A binder for this site on a bacterial nitrilase/cyanide hydratase and apolipoprotein N-acyltransferase must match a chemically mixed surface. Acidic and basic side chains share the site with aromatic rings and a glycine-containing loop, so charge pairing and close packing have to be satisfied together.

Target sequence: MTNKVKIGMIQMLVEAGQIDVNIARACTMVREAAAKGCSIVVLPECMDIGWTYPRAKDMAYPIPGYCSDVFCDIAKELNIHVVVGLTERCGNHLYNTAIMISNVGEIILKHRKINELDFALDVYSVGDRTNVIDTEFGRIGLAVCADLRAENDPIGNTIGLMGARILLSPCSWAVRRDHNNEKEPYGQEWVDPYKNLANKYHMAVIGVSNVGVIKGGEWNEWKVIGCSLAVGRDGNVIMQGTYGEQAEELLIVEV

Starting minibinder, 93 residues: GEERREEVAERITELYDEMFEIRQEMRRNPNDEEALQELLREAERVRDLAYDVIEDAEDEESLLDAEDLLDSAEKLIERVERQIERARERARR

All structures and binding outcomes here come from computation, not measurement.

In the starting model, binder helix 1 lies against the target loop around G216 to N220 and also reaches target D118, F119, D122, R176 and R177. Helix 3 meets target P54, R55 and K215 and, farther along, D118 and D122. Each design is made from, and compared with, the best sequence so far, called the baseline. Mutations always refer to the binder.

With R27K, the modelled interface improves. The arginine on helix 1 forms salt bridges with target D118 and E218, whereas the lysine pairs only with D118. The shorter side chain may suit that aspartate better, although the contacts alone do not explain why giving up E218 helps. K27 enters the baseline.

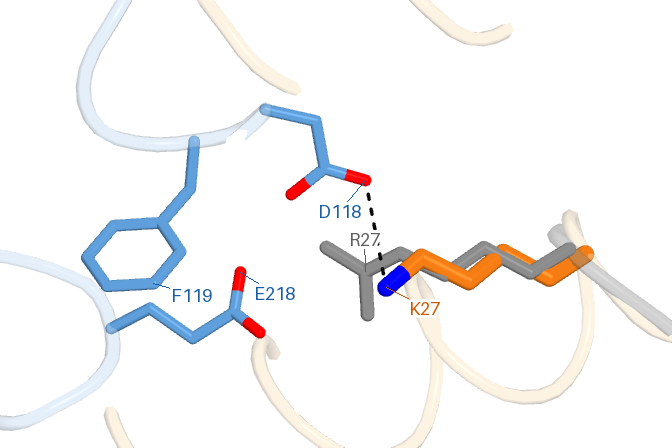
R27K beside target D118, F119 and E218, with the old side chain in gray, the new one in orange and target residues in blue. Dashes in these pictures mark polar contacts in a single prediction; a bond that most other predictions lack is treated as absent in the text.

M19A is favored by the calculation. The methionine, also on helix 1, has no persistent contact with the target, while the alanine just grazes target E218. Removing a long, flexible side chain plausibly lets the helix settle closer to the loop. The baseline now carries M19A/R27K.

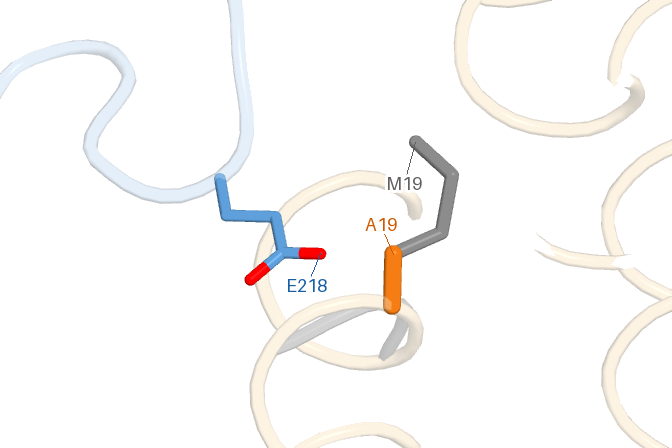
The M19A mutation, shown with target E218.

Y16F is strongly disfavored. In the baseline, this helix 1 tyrosine rests against target G216, G217, E218 and N220 and hydrogen-bonds to the backbone of G217. Phenylalanine keeps the ring but lacks the hydroxyl, and the binder can no longer be placed reliably. Glycine leaves its backbone accessible, and the result suggests that a hydrogen bond to it helps fix the helix in position.

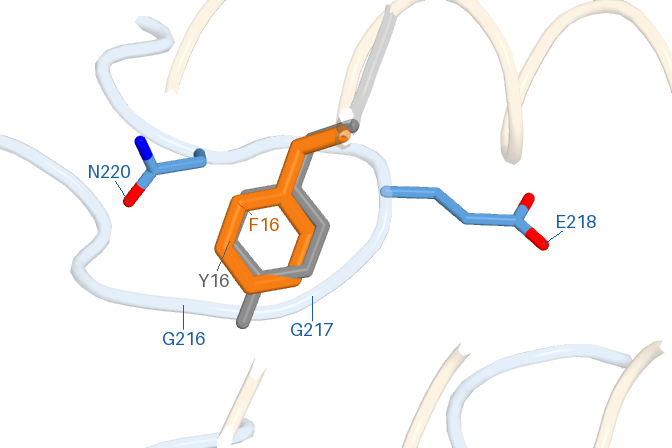
Y16F superimposed on the baseline pose, with target G216, G217, E218 and N220.

When E55D shortens an acidic side chain on binder helix 2, the modelled interface deteriorates. Neither glutamate nor aspartate holds a contact with the target, so the contacts offer no explanation. The lower helix propensity of aspartate is one possible cause. The baseline keeps E55.

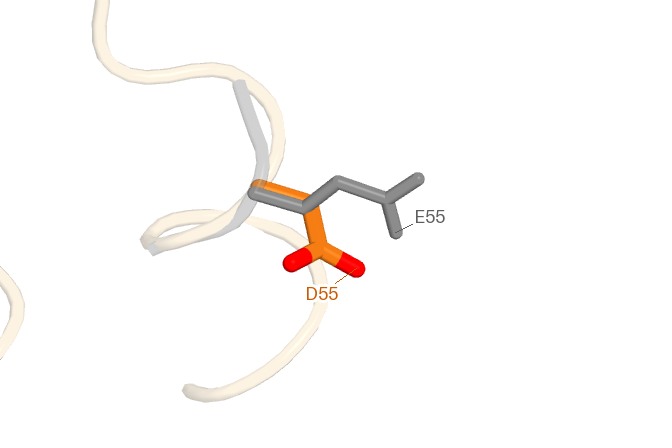
E55D on the binder, with no target residue near enough to draw.

The calculation strongly disfavors F20E/D65Y. Binder F20 on helix 1 nestles among target R176, E218, W219 and W222, and D65 on helix 3 forms salt bridges with target R55 and K215. The design yields no dependable complex. Placing a carboxylate beside E218 and the tryptophans could be costly, as could removing the charge at position 65, but the effects cannot be separated.

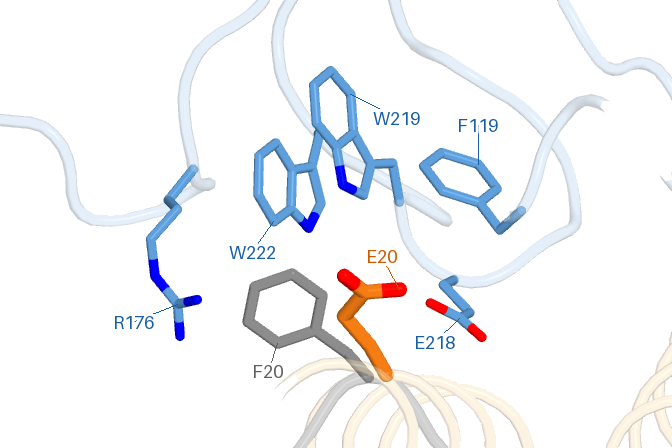
F20E laid onto the baseline pose, among target F119, R176, E218, W219 and W222.

T13D makes the modelled interface deteriorate sharply. The helix 1 threonine hydrogen-bonds to target N220 and lies against E221. Aspartate retains these contacts and adds a salt bridge with target R177, so the contacts by themselves do not account for the loss. Repulsion from E221, or the cost of partly desolvating a charge, may outweigh the new pairing.

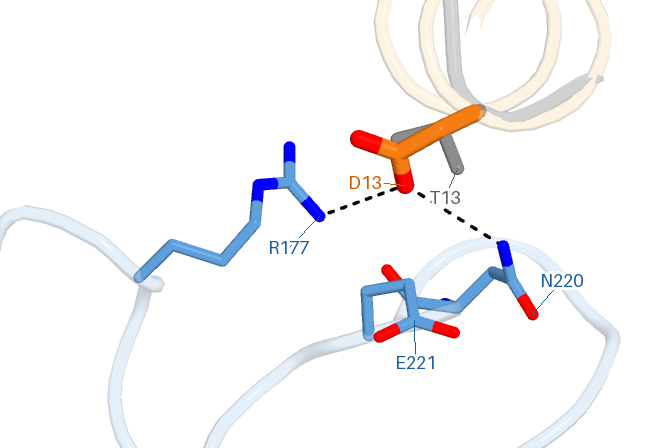
T13D with target R177, N220 and E221.

Y16H is heavily disfavored by the calculation. Where tyrosine covers the target's glycine loop and bonds to the G217 backbone, histidine leaves the binder's placement uncertain. Its ring is aromatic and can form hydrogen bonds, but it is probably too short to put a polar atom where the tyrosine hydroxyl sits.

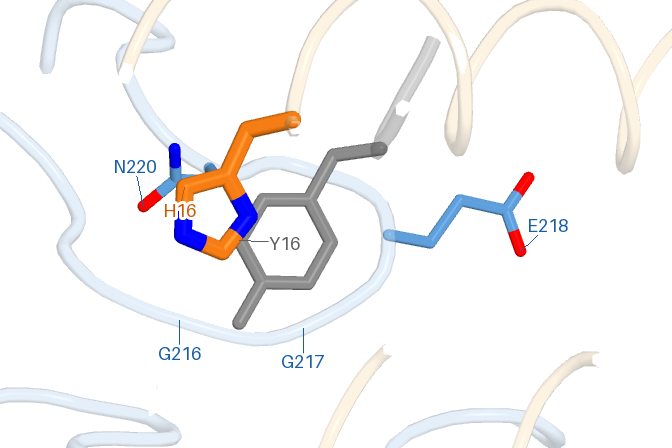
Y16H alongside target G216, G217, E218 and N220.

With E61S on helix 3, the modelled interface deteriorates greatly. The glutamate forms salt bridges with target R55 and K215, while serine finds no lasting partner. Elsewhere, binder E21 gains a salt bridge with target R176, and binder T13 loses its hydrogen bond to target N220. The new pairing apparently cannot compensate, which points to a need for negative charge at position 61.

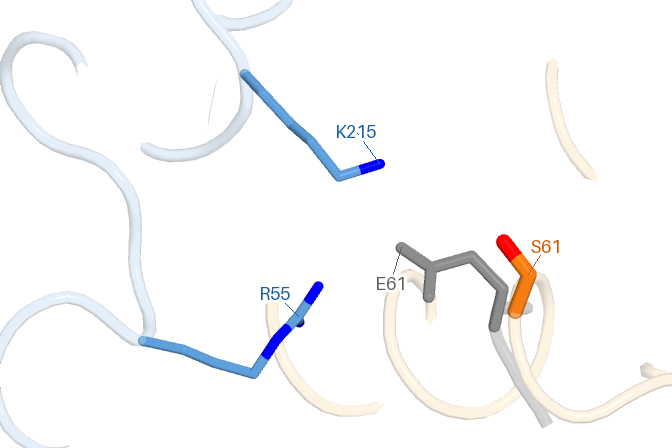
E61S shown with target R55 and K215.

The Y16N/K27R design is strongly disfavored. No trustworthy arrangement emerges, so neither the loop contacts of position 16 nor the salt bridge from position 27 to target D118 can be followed. K27R restores a residue that the starting complex accommodates, which makes the small, nonaromatic asparagine the likelier cause, although this design does not isolate it.

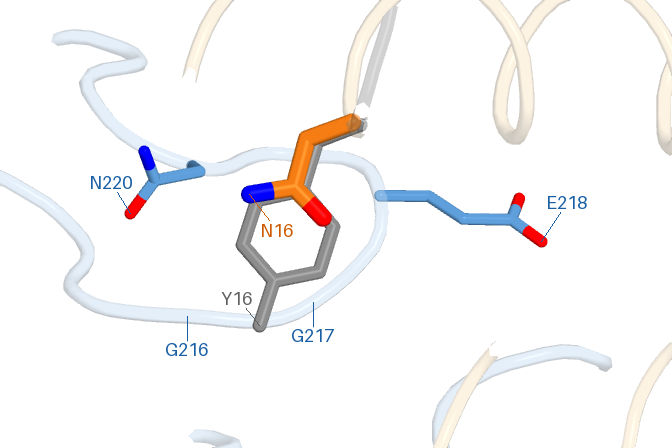
Y16N overlaid on the baseline pose, next to target G216, G217, E218 and N220.

E61V causes a large deterioration of the modelled interface. The salt bridges to target R55 and K215 disappear, and valine makes no stable contact in their place. Since a small polar residue and a branched hydrophobic one fare similarly, the missing carboxylate is the simplest shared explanation.

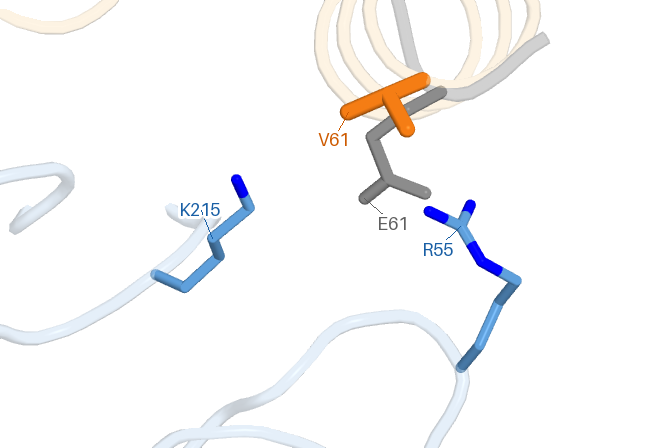
E61V in relation to target R55 and K215.

For Y16R, the calculation is strongly unfavorable. The tyrosine's fit against target G216, G217, E218 and N220 gives way to a complex with no well-defined geometry. Arginine has ample reach and can donate hydrogen bonds, but it is flexible and charged. Together with the other substitutions here, this suggests that the loop needs a rigid ring with a precisely placed hydroxyl.

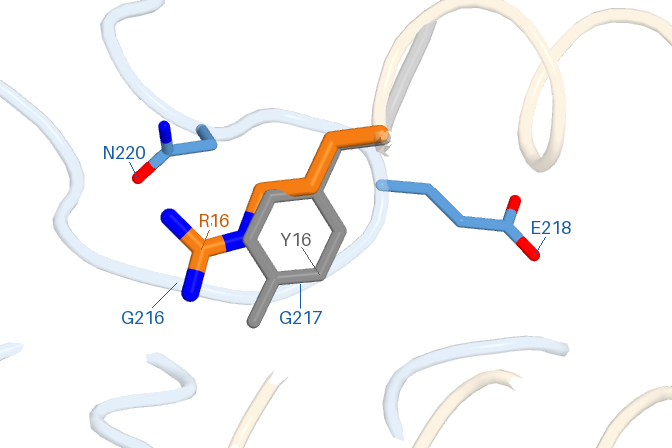
R16 of the Y16R design set onto the baseline pose, with target G216, G217, E218 and N220.

R23L/K75P is disfavored by a wide margin. In the baseline, R23 on helix 1 leans on target F119 and E218 and forms a salt bridge with the latter, while K75 on helix 3 touches target D122. The mutant cannot be positioned with confidence. Leucine removes a charge facing an acidic patch, and proline is likely to distort its helix; either or both could be responsible.

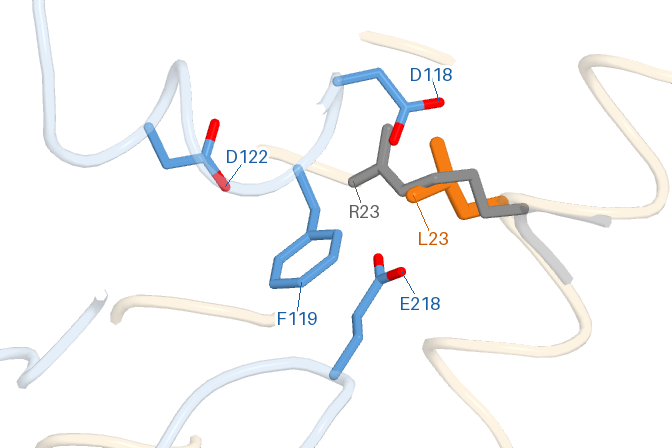
R23L superimposed on the baseline pose, with target D118, F119, D122 and E218.

E18A leaves the modelled interface essentially unchanged in quality. This helix 1 position has no sustained contact with the target as either glutamate or alanine. The salt bridge between binder E61 and target R55 drops out of the model without an evident net cost. With no gain, the baseline retains E18.

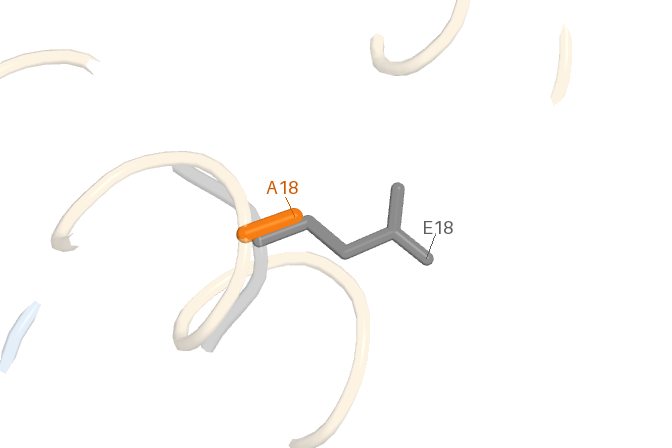
E18A on the binder, with no target residue within drawing range.

Under E61Q/D65E, the modelled interface deteriorates markedly. The original helix 3 acids each pair with target R55 and K215; afterward, Q61 has no steady partner and E65 only brushes K215. Helix 1 also loses the hydrogen bond from T13 to target N220 and the salt bridge from K27 to target D118, which suggests a shift of the whole binder. Neutralizing position 61 may be enough, given E61S and E61V, so the effect of D65E remains unresolved.

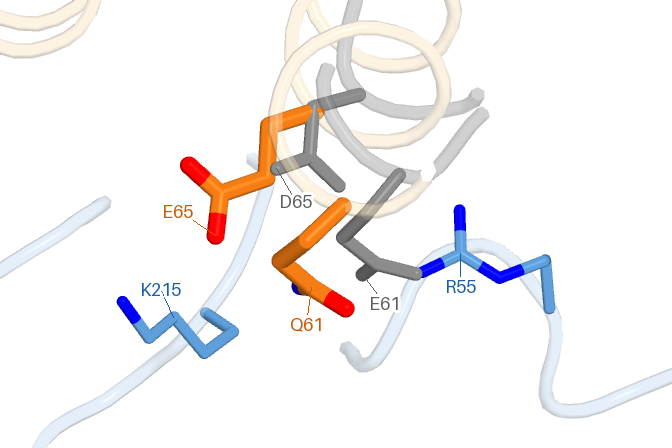
E61Q and D65E with target R55 and K215.

E21M is disfavored by the calculation. The helix 1 glutamate makes only glancing contact with target R176, and methionine loses even that. A carboxylate near this arginine may contribute electrostatic attraction without a persistent salt bridge. The baseline remains M19A/R27K.

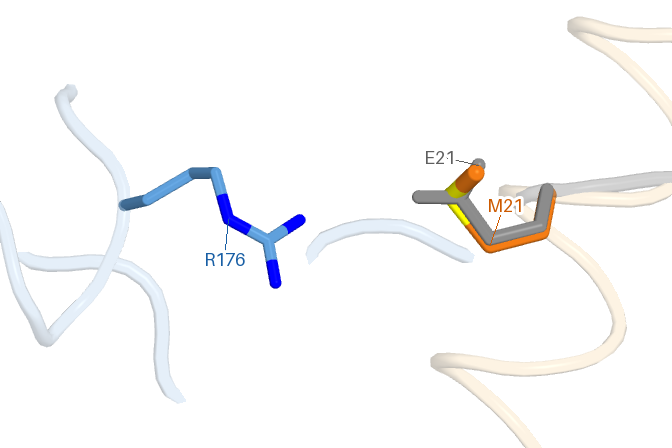
The E21M mutation and target R176.

With F20Y/E55D, the modelled interface improves. Tyrosine preserves the packing of phenylalanine against target E218, W219 and W222, and the contact with target R176 becomes a hydrogen bond. Binder position 55 still does not engage the target. Because E55D alone is disfavored on the same baseline, the gain most likely comes from F20Y, whose hydroxyl offers the arginine a polar partner. Both mutations are carried forward.

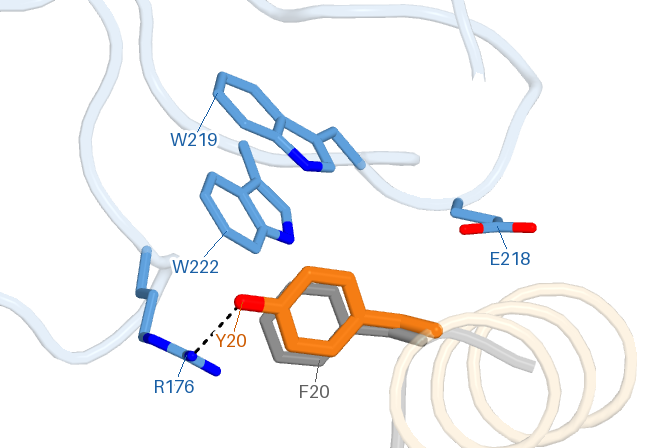
F20Y among target R176, E218, W219 and W222.

The best design overall is M19A/F20Y/R27K/E55D. The calculation strongly favors it over the starting sequence, and its interface is predicted with confidence.

Final sequence: GEERREEVAERITELYDEAYEIRQEMKRNPNDEEALQELLREAERVRDLAYDVIDDAEDEESLLDAEDLLDSAEKLIERVERQIERARERARR

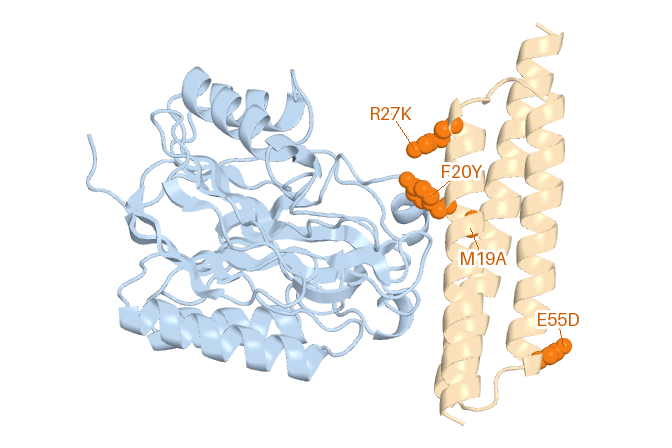
The whole final complex, with the target in pale blue, the binder in pale orange and side chains that differ from the start as orange spheres.

The predictions favor a binder that presents tyrosines at positions 16 and 20 of helix 1. Y16 covers the target's glycine loop and hydrogen-bonds to the G217 backbone, and every design replacing it is strongly disfavored. Y20 lies against target E218, W219 and W222 while bonding to R176. Nearby, the calculation prefers a small alanine at 19, which rests on target E218 in the final model, and threonine over aspartate at 13, facing target N220.

Around these residues, the favored charges complement those of the target. Binder R23, K27 and R79 meet the acidic patch of target D118, D122 and E218, with lysine preferred to arginine at 27. On helix 3, E61 and D65 pair with target R55 and K215, supported by binder L64 and D68 against R55. Binder D17 pairs with target R177, and glutamate is preferred to methionine at 21, near target R176.

The predictions argue against removing the hydroxyl at binder position 16, neutralizing 61 or placing aspartate at 13, even though that adds a salt bridge. An acid at 20, loss of charge at 23 or 65, and proline in helix 3 also look unfavorable, but the evidence against each comes only from paired mutations.